Student: The target is a bacterial polymerase beta nucleotidyltransferase domain-containing protein, and the binder is a 92-residue minibinder.

Target: MIDFKKITGKIIDLLRNQNLYRVFVFGSYAHGKAHDESDVDLLVILDKKGISSNYREILENKKTVSVHLRELRKTVPADLLVYTRDEWTALKNSGSSFIRQIEKEGIRLI

Starting design: SKAEKYYLIFKDFMKDYAKEFGVSSEVEVKGNRVIVLIGPKGKEFGEEDKADNENNILKVKDIDDVLDLLEIMLEDPAPPDEKVPLVFEVVN

A model of the two together, with the target as the first chain:
Amino acid sequence: MIDFKKITGKIIDLLRNQNLYRVFVFGSYAHGKAHDESDVDLLVILDKKGISSNYREILENKKTVSVHLRELRKTVPADLLVYTRDEWTALKNSGSSFIRQIEKEGIRLI
Amino acid sequence: SKAEKYYLIFKDFMKDYAKEFGVSSEVEVKGNRVIVLIGPKGKEFGEEDKADNENNILKVKDIDDVLDLLEIMLEDPAPPDEKVPLVFEVVN
């Protein structure tokens, strides 16, 4: 059985000292439908302005977060979405119901 | 050298990546840098595609950085219809 409180507590501990705006858990974990083999779906919003202009920047932003999750990912599969604050705002404004639903219904850890 | 080791890892990875996502790729090593070119299937890369550009550089300090980047590239692949140059610079 998945220990959601232990997993989320570990995520908070691993990320608390980084320059982050928000961290959400979404997907099956947020809806109470996670299985033993389900990935933890994480959305991390960096406290950073600007919109990524090329693929290298997308990789670099994701690496900034992923390096802190190595210990967790050894035992817990995790899918990671990373946006800057401006990208998050743009996605909400573009009419993405998925992104807006995460802000309203996702489990906010930070 | 670390760069030559990472070059072999990227070369093997990009072979499977290119097949999975239907793209062309080239991998080179030059000094402390591993150069990875990704582009549309059937297109060749010229010298203009290999030019060093500070905007293409990602720093890697160890094998764990490399493995993280490979996983990220599988989760969020490069756009398949454009040329994408990446330079992985090995640092201490």

How does the design sit?

Tutor: It lies along a positively charged target helix. On the binder's second helix, Asp65, Asp68 and Glu75 form salt bridges among the target's Lys62, Lys63, Arg70 and Arg73, while Leu69, Ile72 and Met73 cover the area around Leu59 and Lys63. Binder strands and loops, including Leu58, Val84 and Leu86, meet the target's Tyr55, Arg56 and Leu59. Every structure and binding effect here is computed, not measured.

Student: What happens when the first step makes the binder replacements L58F, D65L and L86M?

Tutor: The modelled interaction gets much weaker, and no reliable pose emerges. Both original leucines touch the target's Arg56 and Leu59, and Asp65 pairs with its Lys63 and Arg70. Altered packing or lost charge could be responsible. The starting design remains the incumbent, the best so far.

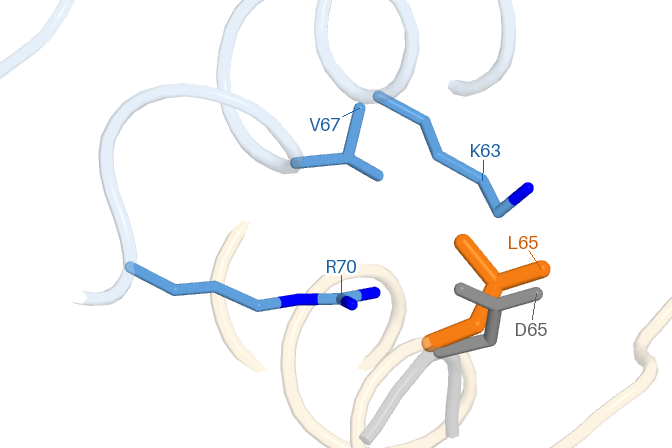
D65L is overlaid on the earlier pose near target Lys63, Val67 and Arg70, with the old side chain gray, the new one orange and target residues blue. Here and below, any dashes link polar atoms that lie close in one sampled model; the text goes by what most predictions agree on, which may be fewer bonds.

Student: What about I57Q, D65W and M73W?

Tutor: Again the modelled interaction is much weaker, with no dependable placement. Binder Ile57 only grazes the target, but the tryptophans displace a salt-bridging aspartate and a methionine resting against target Leu59. Their bulk may fit poorly.

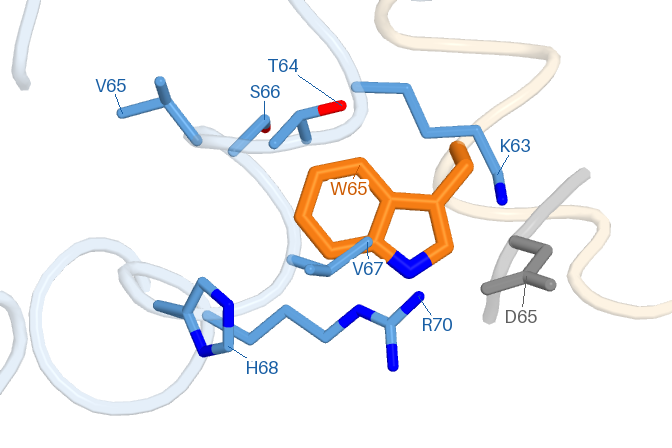
D65W is overlaid on the earlier pose near target Lys63, Val67 and Arg70.

Student: And I63E, L69Y and V84T?

Tutor: The modelled interaction gets stronger, and this becomes the incumbent. Binder Tyr69 reaches target Leu59 as well as Lys63, which the leucine already touched. Thr84 keeps valine's contact with target Tyr55, and position 63 stays out of contact. Binder Glu71 and Asp76 gain salt bridges to Arg73 and Lys62, respectively. The broader ring may help, but no replacement can take sole credit.

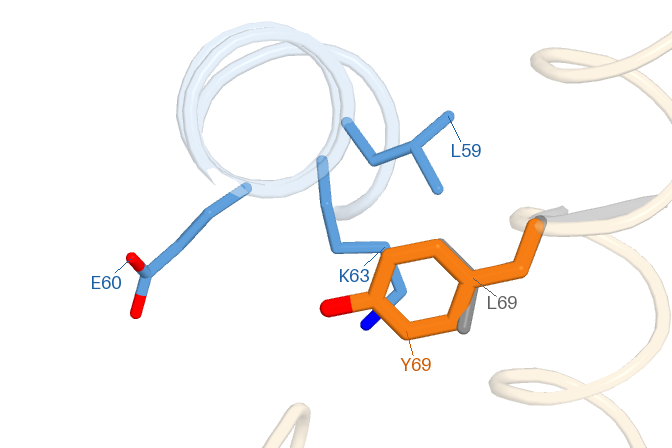
L69Y is shown with target Leu59, Glu60 and Lys63.

Student: How do I57L, D68N and P79I fare?

Tutor: They leave the modelled interaction about the same, so the incumbent stays. Binder Asn68 gives up the salt bridge to target Arg70 but hydrogen-bonds to Ser66 and the Val67 backbone. Binder Glu71 switches from Arg73 to Arg70, which Asp65 releases. Positions 57 and 79 contribute little contact either way. The gains and losses may cancel.

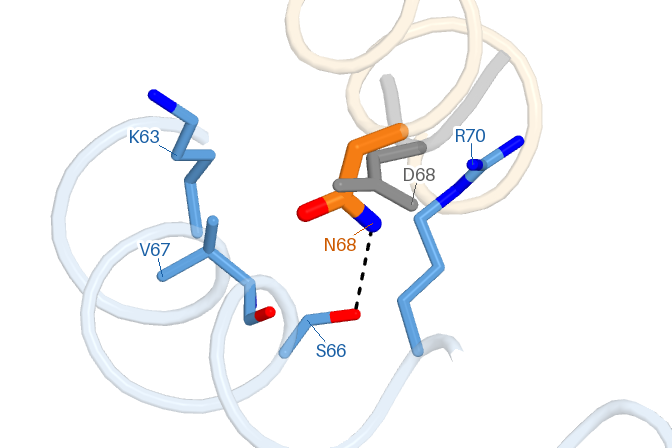
D68N is shown with target Lys63, Ser66, Val67 and Arg70.

Student: What follows from I57A, Y69K and P77R?

Tutor: A much weaker modelled interaction, with an uncertain pose. Binder Ile57 and Pro77 only brush the target, whereas Tyr69 lies against its Leu59 and Lys63. Losing that ring and bringing positive charges toward a positive surface are both plausible causes.

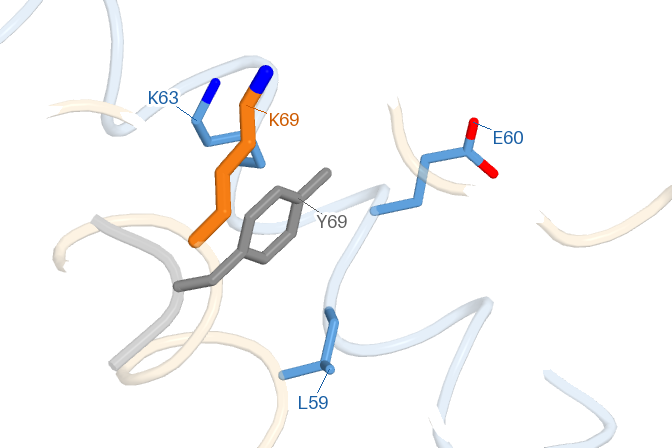
Y69K is overlaid on the earlier pose near target Leu59, Glu60 and Lys63.

Student: What does L67E do?

Tutor: The modelled interaction is essentially unchanged, and the replacement is not kept. Neither side chain steadily touches the target, although binder Thr84 loses contact with target Tyr55.

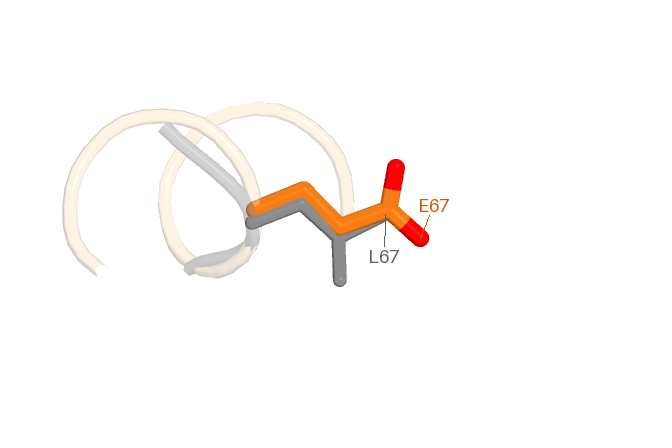
L67E is shown, with no target residue close enough to draw.

Student: And P80S?

Tutor: The modelled interaction holds about level, so the incumbent stands. This binder loop position makes no lasting target contact as proline or serine.

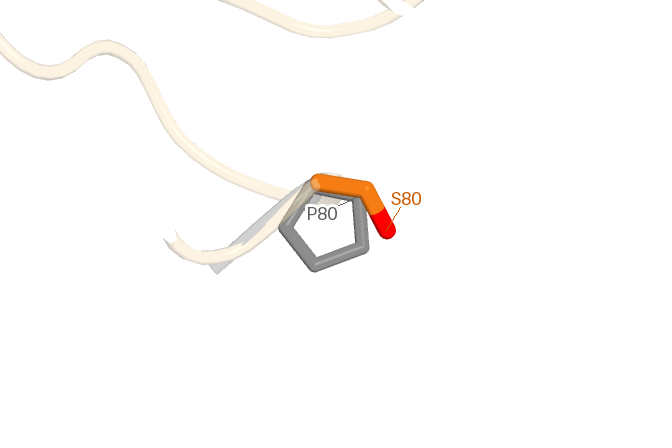
P80S is shown, with no target residue near enough to draw.

Student: What about N55L, M73Y and L86A?

Tutor: Together they make the modelled interaction much weaker, leaving no trustworthy pose. In the incumbent, binder Asn55 makes a backbone hydrogen bond to target Arg56, while Met73 and Leu86 both touch Tyr55 and Leu59. Alanine could leave a gap in that patch, and tyrosine could crowd it.

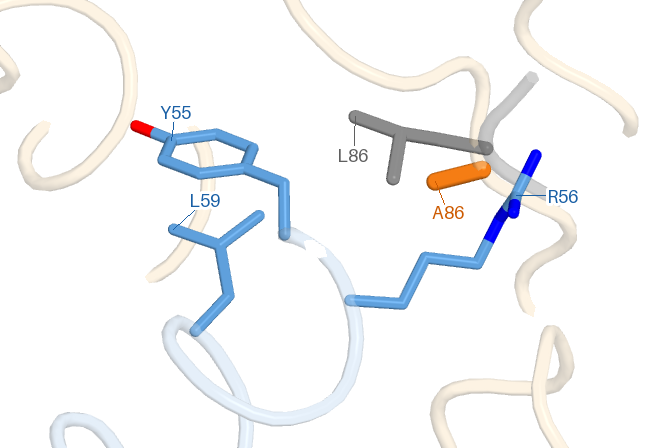
L86A is shown with target Tyr55, Arg56 and Leu59.

Student: How does the step with D64S, Y69E and I72L go?

Tutor: The modelled interaction weakens greatly, and the binder finds no clear position. Its Asp64 is peripheral, but Tyr69 and Ile72 both cover target Leu59 and Lys63. Glutamate offers less nonpolar surface and leucine branches differently, so that packing may suffer.

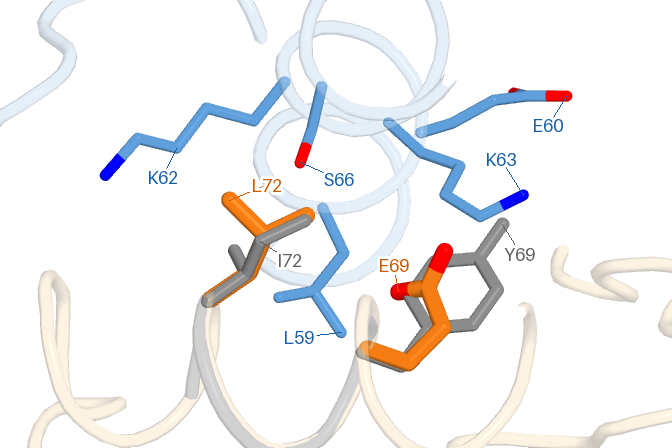
I72L and Y69E are overlaid on the earlier pose near target Leu59, Lys62 and Lys63.

Student: And D68E, Y69A and E75Q?

Tutor: The modelled interaction gets much weaker, and the pose shifts. Binder Glu68 pairs with target Arg70 and Arg73, but Ala69 only skims Leu59, and neutral Gln75 loses the salt bridges to Lys62 and Arg73. Binder Thr84 and Leu86 also lose contacts. The extra salt bridge at position 68 apparently cannot compensate.

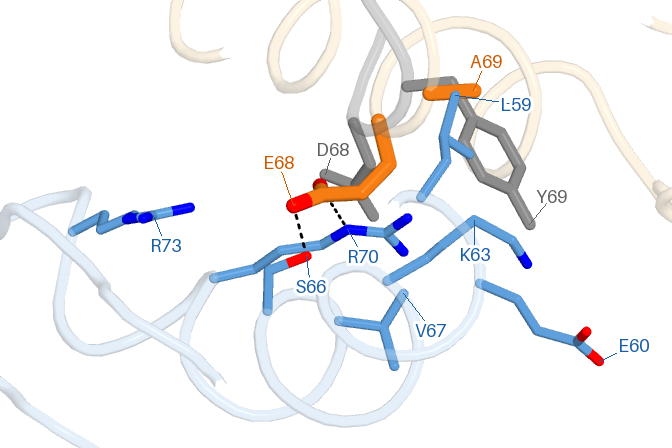
D68E and Y69A are shown with target Leu59, Lys63, Ser66, Arg70 and Arg73.

Student: What does D65W do alone?

Tutor: It leaves the modelled interaction much weaker, without a credible pose. Binder Asp65 pairs with target Lys63 and Arg70, which a bulky, neutral ring cannot do. This suggests the site prefers a small acid, and fits both earlier combinations that removed it.

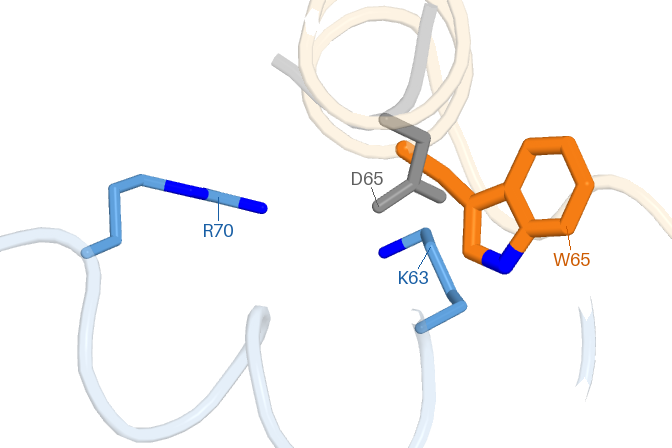
D65W is shown with target Lys63 and Arg70.

Student: What about L58F, E75L and D76E?

Tutor: The modelled interaction is far weaker, and the placement is unresolved. Binder Leu58 nestles against target Arg56, Leu59 and Glu60, while Glu75 and Asp76 both pair with Lys62. A larger ring, a missing charge or a longer acid could each disturb that fit.

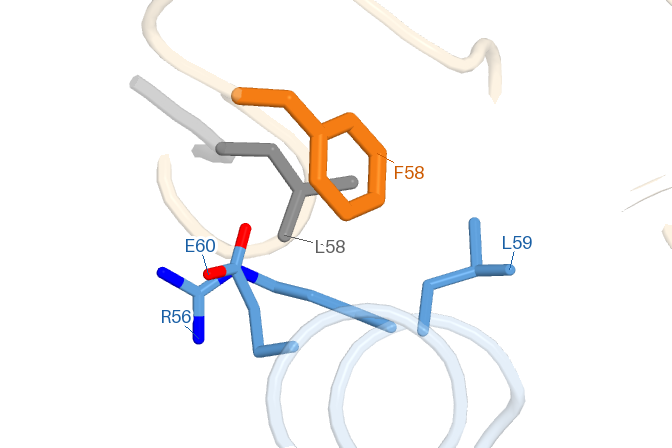
L58F is shown with target Arg56, Leu59 and Glu60.

Student: And E75M?

Tutor: The modelled interaction gets weaker. Binder Met75 loses both salt bridges, to target Lys62 and Arg73, and merely brushes the target's Ala78. A few contacts shift elsewhere, but the missing charge is the likely cause.

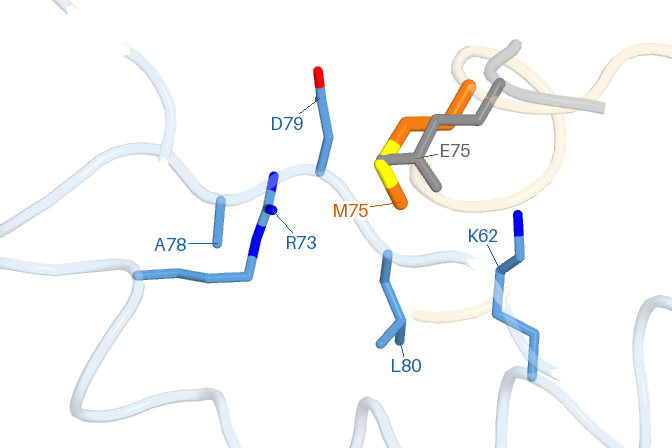
E75M is shown with target Lys62, Arg73 and Ala78.

Student: What comes of F10L?

Tutor: The modelled interaction gets stronger, making this the new incumbent. Position 10, in the binder's first helix, has no steady target contact before or after, and binder Asp65 even loses its salt bridge to target Arg70. The contacts do not explain the gain.

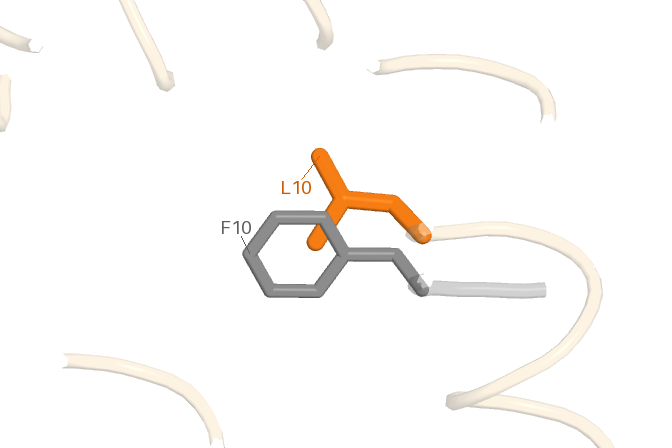
F10L is shown, with no target residue close enough to draw.

Student: How about K30E, A78P and P85L?

Tutor: With these, the modelled interaction becomes much weaker and no pose is convincing. Binder Lys30 and Pro85 make no steady target contact, but Ala78 now both touches target Tyr55 and makes a backbone hydrogen bond to it. Proline could disrupt that bond, though the other replacements might affect the fold.

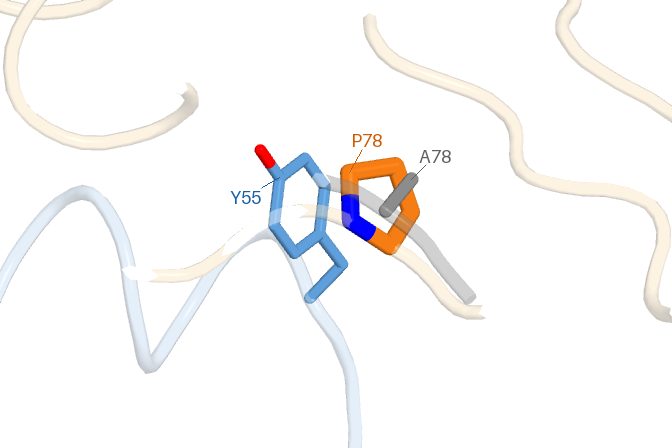
A78P is overlaid on the earlier pose beside target Tyr55.

Student: And E75D, D76H and T84L?

Tutor: The modelled interaction weakens. Binder Asp75 loses glutamate's salt bridges, perhaps because it is too short. His76 keeps the backbone bond to target Tyr55 but trades its salt bridge with Lys62 for packing against Ile58 and Lys62. Leu84 still touches Tyr55. Losing both acidic partners of Lys62 may outweigh binder Asp65 regaining Arg70.

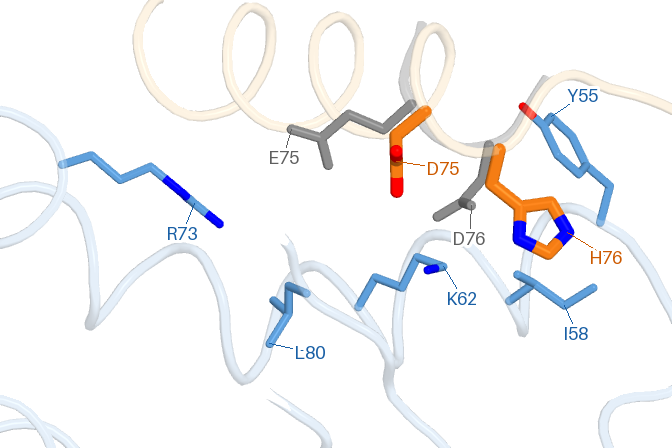
D76H and E75D are shown with target Tyr55, Ile58, Lys62 and Arg73.

Student: What does A78P do alone?

Tutor: It makes the modelled interaction weaker. Binder Pro78 still touches target Tyr55, but the backbone hydrogen bond disappears, plausibly because proline has no amide hydrogen to donate. Binder Glu82 also takes over from Thr84 against that ring.

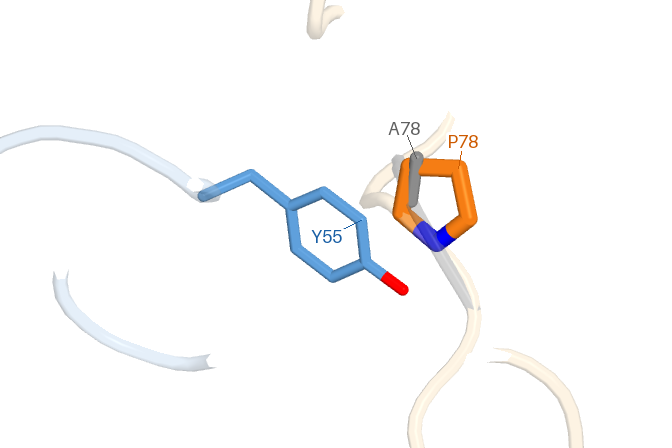
A78P is shown with target Tyr55.

Student: What about N56T, D68E and A78F?

Tutor: The modelled interaction gets much weaker, with no settled pose. Binder Asn56 is marginal to the interface, but Asp68 pairs with target Arg70 and Ala78 sits against Tyr55. The longer acid or the bulky ring may not fit, and this step cannot separate them.

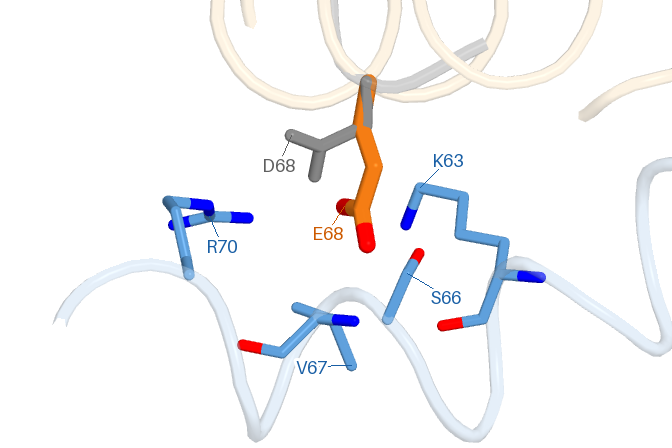
D68E is overlaid on the earlier pose near target Lys63, Ser66, Val67 and Arg70.

Student: Which design is best overall?

Tutor: The one carrying I63E, L69Y, V84T and F10L. Its modelled interaction is much stronger than the starting design's, and its interface is predicted with confidence.

Final design: SKAEKYYLILKDFMKDYAKEFGVSSEVEVKGNRVIVLIGPKGKEFGEEDKADNENNILKVKDEDDVLDYLEIMLEDPAPPDEKTPLVFEVVN

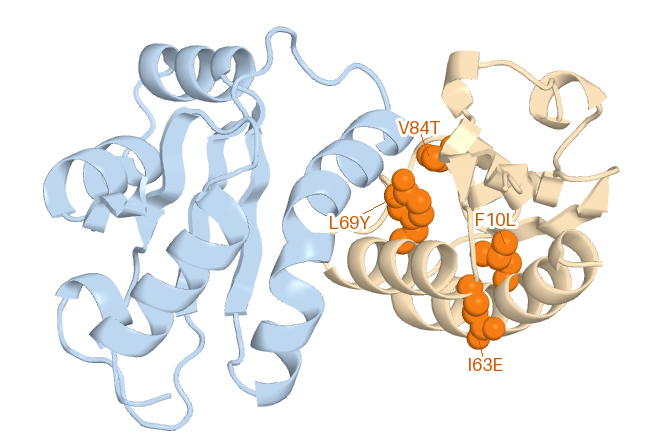
The final complex is shown with the target pale blue, the binder pale orange and side chains that differ from the start as orange spheres.

Student: So what does this target want from a binder?

Tutor: The predictions favor close nonpolar packing bordered by acids. Binder Leu58, Tyr69, Ile72, Met73 and Leu86 surround target Leu59, although their individual contributions are not isolated. Target Tyr55 is met by Thr84, a small Ala78, and backbone hydrogen bonds from positions 76 and 78.

Among the acids, the clearest cases are binder Asp65, facing target Lys63, and Glu75, reaching Lys62 and Arg73. Asp76 adds a partner for Lys62, and Asp68 pairs with Arg70, though asparagine there is tolerated in one combination. Away from the interface, leucine is favored over phenylalanine at position 10.

The predictions argue against tryptophan at binder position 65, methionine at 75 and proline at 78. Less directly, they discourage shortening or neutralizing Glu75, and exchanging Tyr69 for a small or charged side chain.